# Nanobody designs against a bacterial toxin

The nanobody covered a mostly helical surface of a bacterial toxin, where exposed aromatic side chains lay between acidic residues and beside a hydrophobic patch. All structures and effects on binding described here came from computational prediction, and none was measured in a laboratory.

Target sequence: MKTVKLTPKASQDLEDIWFYGYHHFGEVQADKYINHISDIFRILGENSIGTPRPELGEYINALPFERHIIYFLQTDTDIIIIRILSQHQDAGRHLNWQ

Starting nanobody: QVQLVESGGGLVQAGGSLRLSCAASGAISSISRMTWFRQAPGKEREFVAAVRLSDGSTTYLPSVKGRFTISRDNAKNTVYLQMSSLKPEDTAVYYCGGLDFPNILRRDRTIYWGQGTQVTVSS

Folding the sequences together gives this model.
Amino acid sequence: MKTVKLTPKASQDLEDIWFYGYHHFGEVQADKYINHISDIFRILGENSIGTPRPELGEYINALPFERHIIYFLQTDTDIIIIRILSQHQDAGRHLNWQ
Amino acid sequence: QVQLVESGGGLVQAGGSLRLSCAASGAISSISRMTWFRQAPGKEREFVAAVRLSDGSTTYLPSVKGRFTISRDNAKNTVYLQMSSLKPEDTAVYYCGGLDFPNILRRDRTIYWGQGTQVTVSS
Repeated sequence: MKTVKLTPKASQDLEDIWFYGYHHFGEVQADKYINHISDIFRILGENSIGTPRPELGEYINALPFERHIIYFLQTDTDIIIIRILSQHQDAGRHLNWQ
Repeated sequence: QVQLVESGGGLVQAGGSLRLSCAASGAISSISRMTWFRQAPGKEREFVAAVRLSDGSTTYLPSVKGRFTISRDNAKNTVYLQMSSLKPEDTAVYYCGGLDFPNILRRDRTIYWGQGTQVTVSS
């Protein structure tokens, strides 16, 4: 099983998602959505799933989840969550390789 | 512990302007976003505006966009809500909030709220 880690930008993406849900739908719905994403992260740590996206960068993988796409890297020991972007966002313009 | 203190509320005629202030103090280093909500009598608390502290990006309730501006003063740890073209429906208690989410994936998601400041817009 691999350890799941978040970049600072991925953590910010999650907070943005939570806050959007909070003020549109309330705390219960915002918490539920974040908890579902957390469950997906656990599955990523336990399984080799997702789709390579080399056009976005070497080693980038993507996994769609509801209204978002999870972008991540895999190492032998870790899953590194880079960004969580809405399906409307242009991933090439939002990924930060540095 | 975080303290948020609102000020600048009052009575104003329709079409007028007010600037609300929210001074933050205490253990504020983990606050990532400041927000304004409002509550009119008999209604639920309604989102008004927010600013993300890392990059200054803002969001607004559609009915106040173009009339209200959220801003911050880095040196004073203070967030402002500049309200112009005020309407009677803007009458409410305005609450400042701060998001303290040290680990977004855990259930220790905390929002700190101030005591509120009354804004009354007369016709």

Residues are numbered sequentially along each chain rather than by an antibody scheme. All three binding loops (CDR1 to CDR3) reached the target, as did framework residues Phe37 and Phe47. Every mutation was made in the nanobody, and each design was built on and compared with the incumbent, the best design up to that point.

## 1. Positions 32 and 52

Aspartate in place of Ser32 (CDR1), with isoleucine in place of Arg52 (CDR2), greatly reduced predicted binding. Ser32 had hydrogen-bonded to target Glu15, while Arg52 had lain against target Gln12 and formed a salt bridge with Asp16. The mutant could not be placed reliably. Adding negative charge and removing positive charge could each be costly beside these acids.

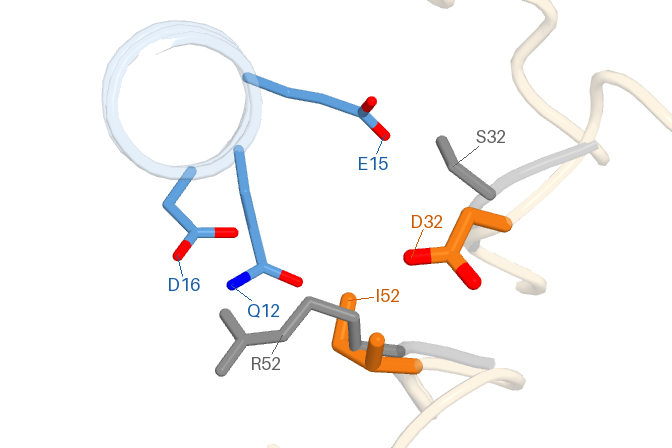
Asp32 and Ile52 overlaid on the earlier pose near target Gln12, Glu15 and Asp16, with old side chains gray, new ones orange and target residues blue. In every panel, a dashed line is a polar contact in that particular model; the discussion ignores those that don't recur across predictions.

## 2. Position 50

Valine in place of Ala50 (CDR2) gave a poorer predicted binder. Both side chains rested on target Phe19, but the nanobody's Arg33 lost contact with that ring and its Leu99 left target Glu15. In this setting, the extra bulk may have nudged neighboring residues.

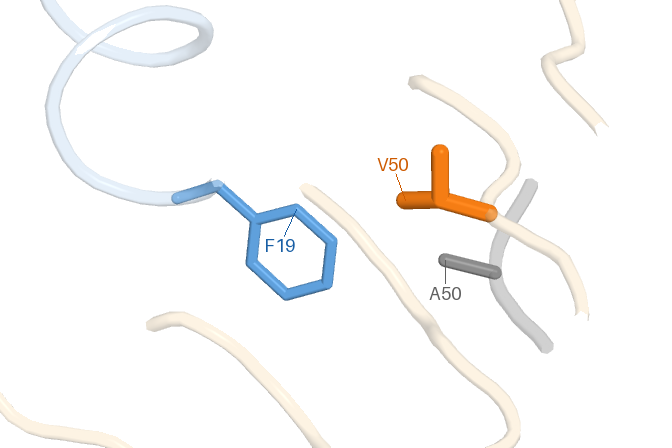
Valine in place of Ala50, beside target Phe19.

## 3. Position 33

With methionine in place of Arg33 (CDR1), predicted affinity fell sharply. The arginine had formed salt bridges with target Glu15 and Asp16 and touched Phe19, whereas the mutant had no dependable binding mode. Methionine is long but uncharged, so this incumbent apparently relied on the charge pairing.

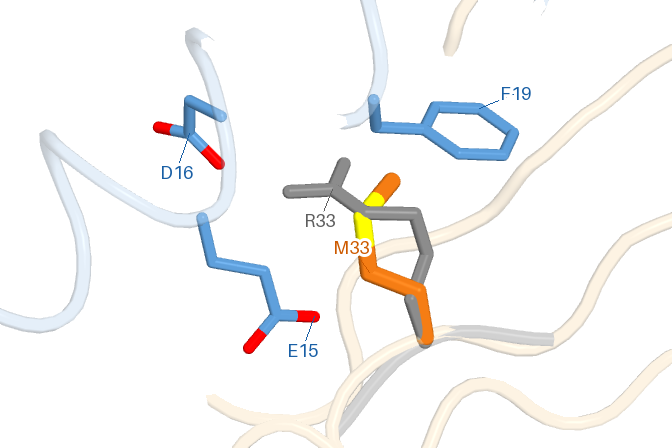
Methionine in place of Arg33, overlaid on the earlier pose near target Glu15, Asp16 and Phe19.

## 4. Position 33

Histidine in place of Arg33 was predicted to be strongly deleterious. No convincing complex emerged. Shorter than arginine and mostly uncharged at neutral pH, histidine probably could not take over the salt bridges to target Glu15 and Asp16.

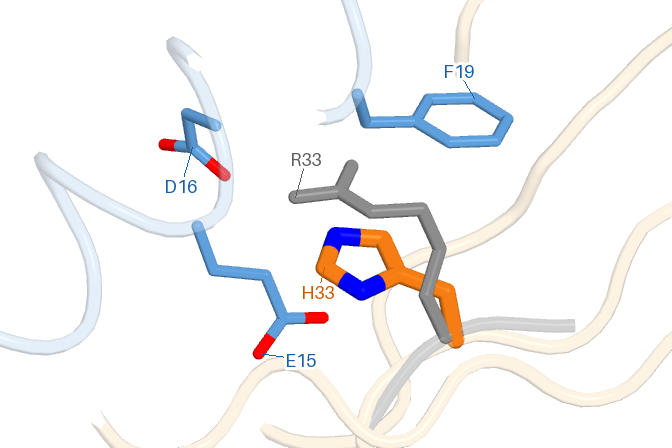
Histidine in place of Arg33, overlaid on the earlier pose near target Glu15, Asp16 and Phe19.

## 5. Positions 32 and 111

Alanine in place of Ser32, with threonine in place of Ile111 (CDR3), was predicted to weaken binding greatly. The mutant's placement was uncertain. Alanine lacks the hydroxyl that bonded to target Glu15, and threonine offers less nonpolar surface to target Trp18 and Tyr22, which Ile111 had covered. Either loss could have been responsible.

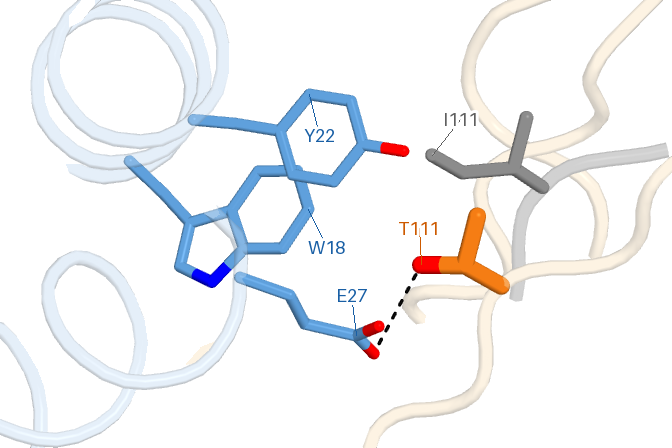
Threonine in place of Ile111, with target Trp18, Tyr22 and Glu27.

## 6. Positions 52 and 109

Asparagine in place of Arg52 and leucine in place of Arg109 (CDR3) made a far poorer predicted binder. Arg52 had paired with target Asp16, and Arg109 had lain along target Trp18 while pairing with Asp31. Neither replacement can form a salt bridge, which may explain why no reliable pose remained, though their effects could not be separated.

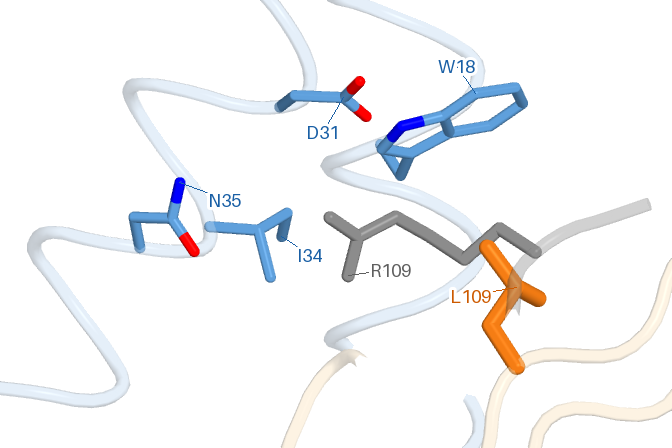
Leucine in place of Arg109, with target Trp18, Asp31, Ile34 and Asn35.

## 7. Positions 54 and 99

Lysine in place of Ser54 (CDR2), with aspartate in place of Leu99 (CDR3), caused a large decrease in predicted affinity. Ser54 had hydrogen-bonded to target Gln12, and Leu99 had sat against target Glu15 and Trp18. The new complex was too uncertain to interpret. A carboxylate seems ill suited beside an acid and an aromatic ring, but the lysine may also have contributed.

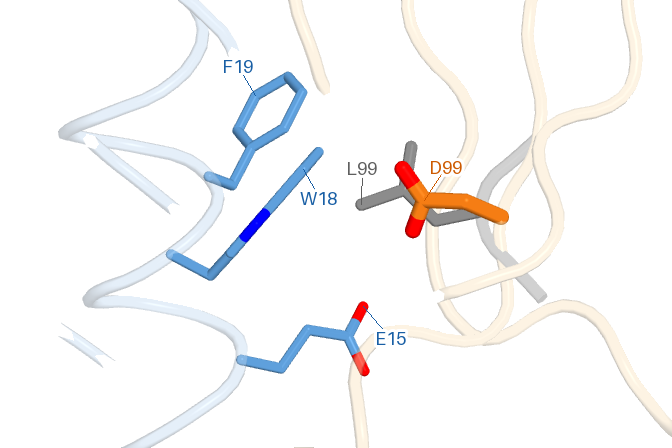
Aspartate in place of Leu99, overlaid on the earlier pose near target Glu15, Trp18 and Phe19.

## 8. Positions 35 and 107

Alanine in place of Thr35 (CDR1) and tryptophan in place of Arg107 (CDR3) together reduced predicted binding. Arg107 had only grazed target Asn35, whereas tryptophan covered target Trp18, Asp31 and Ile34 and hydrogen-bonded to Asp31. However, alanine hardly reached target Phe19, which Thr35 had supported. The nanobody's Arg33 and Leu99 also lost interactions with target Glu15, and its Leu105 left target Leu14. The new contacts apparently did not repay these losses.

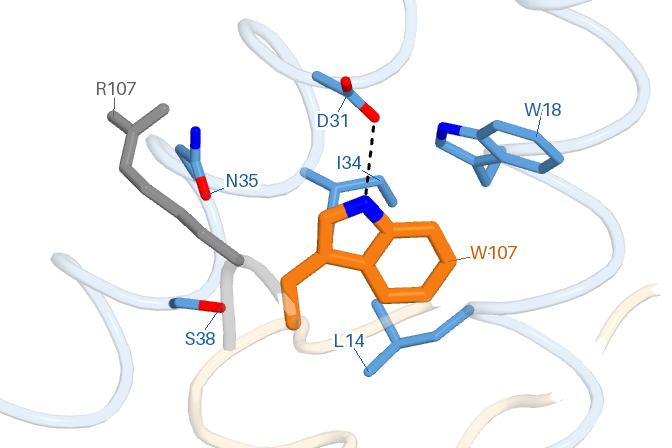
Tryptophan in place of Arg107, with the old binder overlaid on the new pose near target Trp18, Asp31 and Ile34.

## 9. Position 101

Glycine in place of Phe101 (CDR3) was predicted to be highly deleterious. The ring had rested on target Glu15 and Trp18, and without it the nanobody found no well-defined position. Glycine probably both emptied that space and loosened the loop.

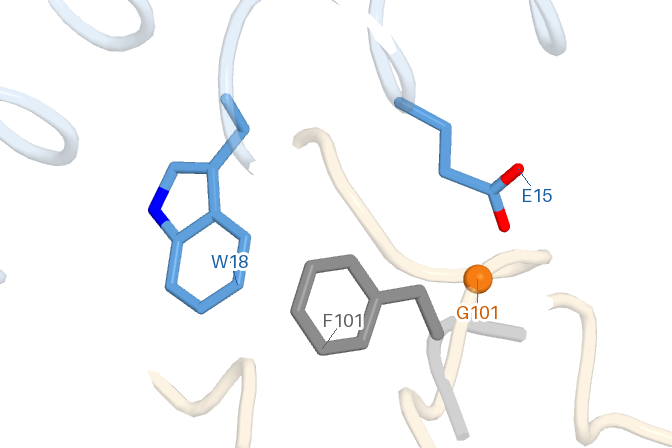
Glycine in place of Phe101, with target Glu15 and Trp18.

## 10. Positions 50 and 100

Valine in place of Ala50, with serine in place of Asp100 (CDR3), improved predicted binding. Valine stayed on target Phe19, and neither residue at position 100 made lasting contact with the target. The nanobody's Arg33 moved off Phe19, settled against target Glu15 and hydrogen-bonded to the target backbone at Gln12. Nanobody Trp113 reached target Tyr22, while Arg52 and Ser54 each gave up a contact with Gln12.

Since valine alone had been unfavorable in design 2, the serine made the difference. It may have eased repulsion from the acidic surface or changed the loop's shape. This design became the incumbent, carrying both mutations forward.

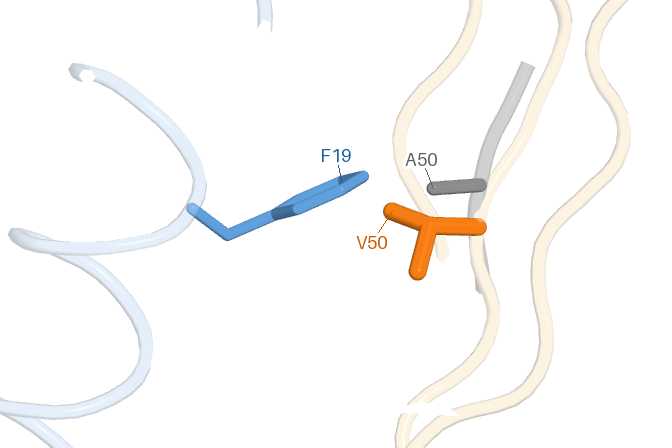
Valine in place of Ala50 in the double mutant, beside target Phe19.

## 11. Positions 32 and 99

Predicted affinity decreased with glycine in place of Ser32 and phenylalanine in place of Leu99. The serine's faint contact with target Glu15 disappeared. Leucine had touched target Phe19, and phenylalanine extended this to Trp18 and Tyr22. Nanobody Arg52 and Ser54 regained their contacts with target Gln12, but Arg33 lost its backbone hydrogen bond there. Wider aromatic contact did not ensure a gain, although neither mutation could be blamed alone.

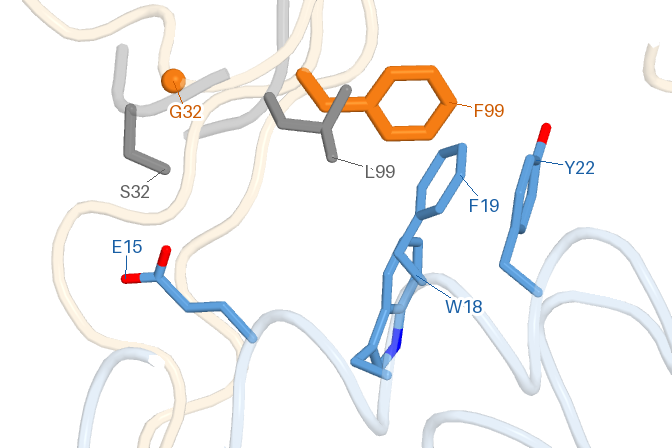
Gly32 and Phe99, with target Glu15, Trp18, Phe19 and Tyr22.

## 12. Position 101

Arginine in place of Phe101 was predicted to weaken binding severely. No trustworthy pose was obtained. Although arginine could in principle pair with target Glu15, its flexible, charged chain was probably a poor substitute for a nonpolar ring against target Trp18.

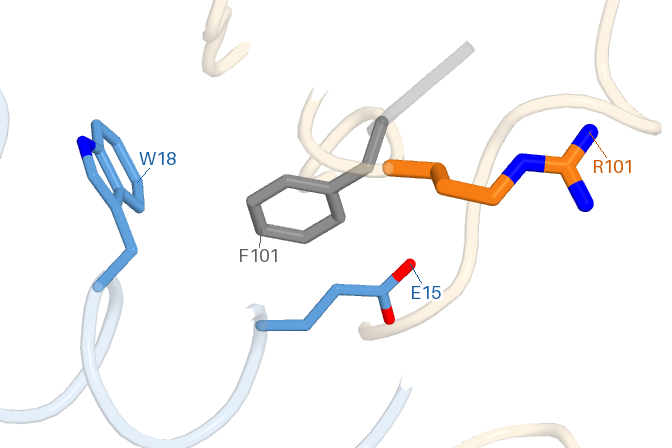
Arginine in place of Phe101, with target Glu15 and Trp18.

## 13. Position 32

Asparagine in place of Ser32 produced a much poorer predicted binder. Like serine in this incumbent, it only brushed target Glu15. Nanobody Arg52 gained packing against target Gln12, but Arg33 lost its backbone hydrogen bond there and Thr35 left target Phe19. These modest shifts did not readily explain so large a drop.

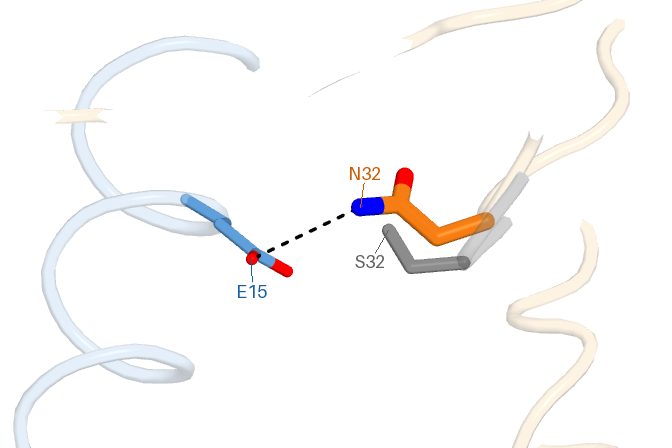
Asparagine in place of Ser32, beside target Glu15.

## 14. Position 32

With arginine in place of Ser32, predicted binding was reduced. A salt bridge to target Glu15 replaced the serine's marginal contact, but nanobody Arg33 lost its bond to the target backbone at Gln12, and Leu105 left target Ser38. The charge pair may have been worth less than the disturbance needed to fit it.

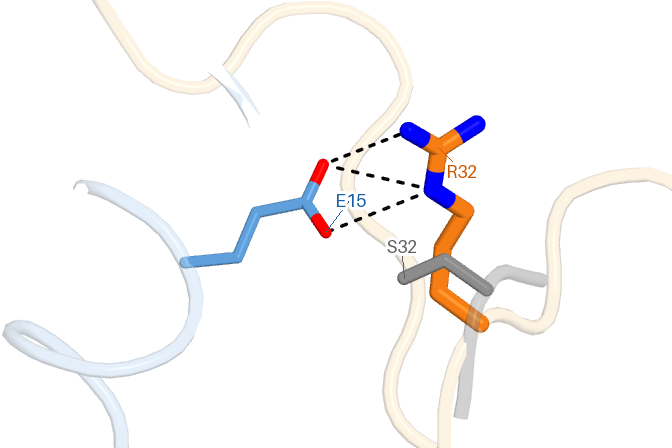
Arginine in place of Ser32, beside target Glu15.

## 15. Position 33

Methionine in place of Arg33 was predicted to be beneficial. It kept the packing against target Glu15 but gave up the salt bridges to Glu15 and Asp16 and the backbone hydrogen bond at Gln12. Nanobody Arg52 took over, now pairing with both acids, lying against Gln12 and bonding to its backbone.

The same mutation had been strongly unfavorable in design 3. With Val50 and Ser100 present, one arginine could apparently serve the acidic patch, perhaps with less crowding of positive charges. This design became the incumbent.

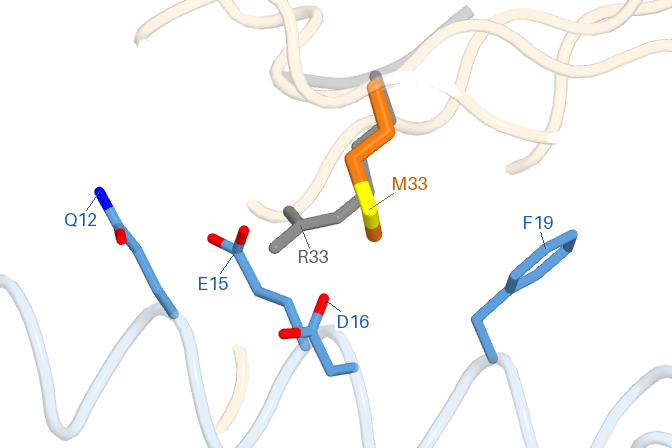
Methionine in place of Arg33, with target Gln12, Glu15, Asp16 and Phe19.

## 16. Position 35

Isoleucine in place of Thr35 lowered predicted affinity steeply. Both residues contacted target Phe19, and the mutant even added a hydrogen bond from nanobody Arg45 to target Tyr22 and contact between Leu99 and target Trp18. The contacts did not explain the outcome, though the larger side chain may have fitted poorly.

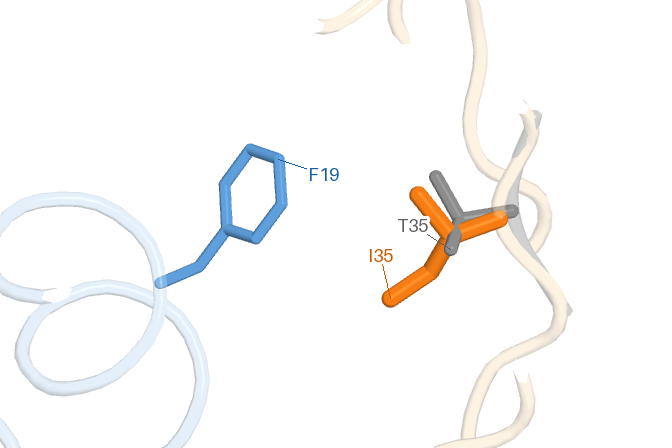
Isoleucine in place of Thr35, with the old binder overlaid on the new pose near target Phe19.

## 17. Position 111

Valine in place of Ile111 greatly reduced predicted binding. Isoleucine had spanned target Trp18, Phe19 and Tyr22, whereas valine, one carbon smaller, missed Phe19. Nanobody Met33 gained contact with target Asp16, but Ser32 lost the hydrogen bond to target Glu15 that it made in this incumbent. The aromatic cluster seemed to need isoleucine's full reach.

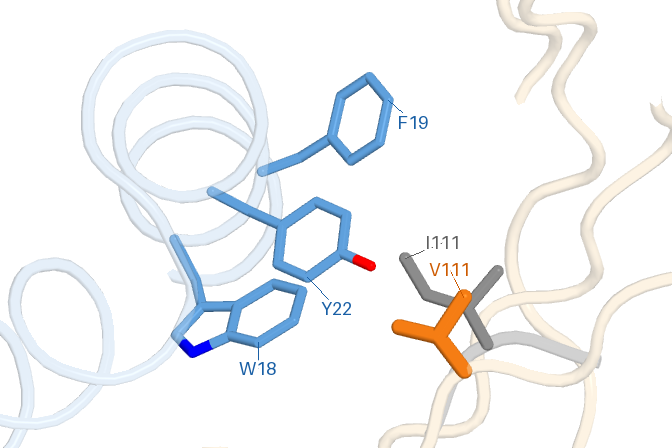
Valine in place of Ile111, with target Trp18, Phe19 and Tyr22.

## 18. Position 101

Tyrosine in place of Phe101 was predicted to be strongly deleterious. Tyrosine hydrogen-bonded to target Glu15 and still lay against it, but left Trp18, and nanobody Ser32 lost its own bond to Glu15. New contacts from nanobody Met33, Leu99 and Arg107 did not compensate. The added hydroxyl may have drawn the ring away from the tryptophan.

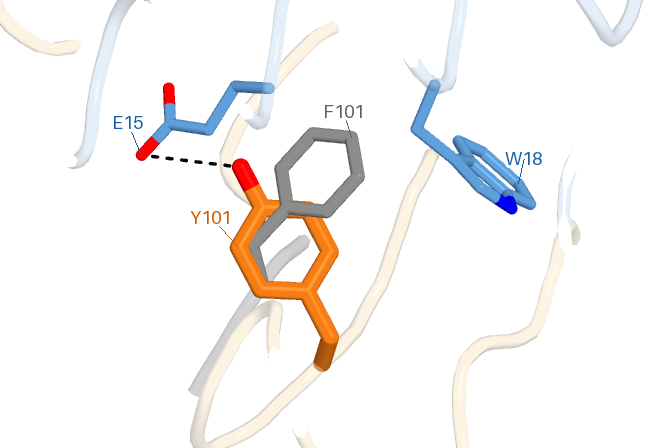
Tyrosine in place of Phe101, with target Glu15 and Trp18.

## The best design and what the target favored

Design 15 was the best overall, carrying Met33, Val50 and Ser100. It was a far better predicted binder than the starting nanobody, and its interface was modelled with confidence.

Final nanobody: QVQLVESGGGLVQAGGSLRLSCAASGAISSISMMTWFRQAPGKEREFVAVVRLSDGSTTYLPSVKGRFTISRDNAKNTVYLQMSSLKPEDTAVYYCGGLSFPNILRRDRTIYWGQGTQVTVSS

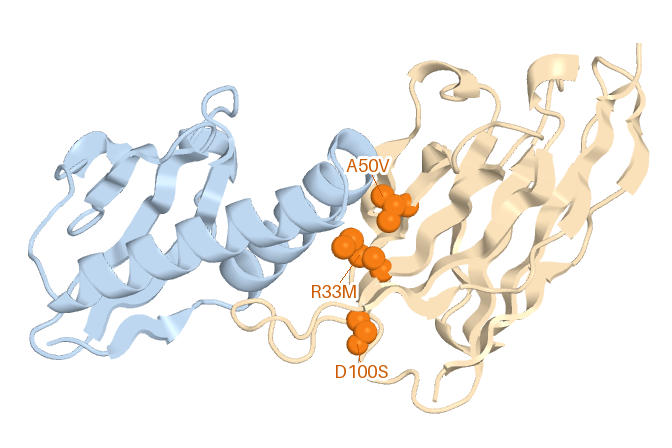
The whole final complex, with the target pale blue, the nanobody pale orange and side chains differing from the start as orange spheres.

The predictions favored closely fitted, largely nonpolar cover for target Trp18, Phe19, Tyr22 and His23. The nanobody supplied it through Thr35, Phe37, Phe47, Val50, Leu99, Phe101 and Ile111. Even conservative mutations of Thr35, Phe101 and Ile111 were costly. Nanobody Ile104 and Leu105 covered the hydrophobic patch around target Leu14, although they were never varied.

For the acids, the predictions favored nanobody Arg52 facing target Glu15 and Asp16, and Arg109 facing target Asp31, though neither arginine was mutated alone. Small, polar serine was preferred at position 32, and uncharged serine over aspartate at position 100. Methionine suited position 33 only in the background where Arg52 could serve both acids.

The predictions argued against negative charge near the acidic patch, against shrinking the side chains that covered the aromatic rings, and against gaining a salt bridge or hydrogen bond at the expense of existing contacts.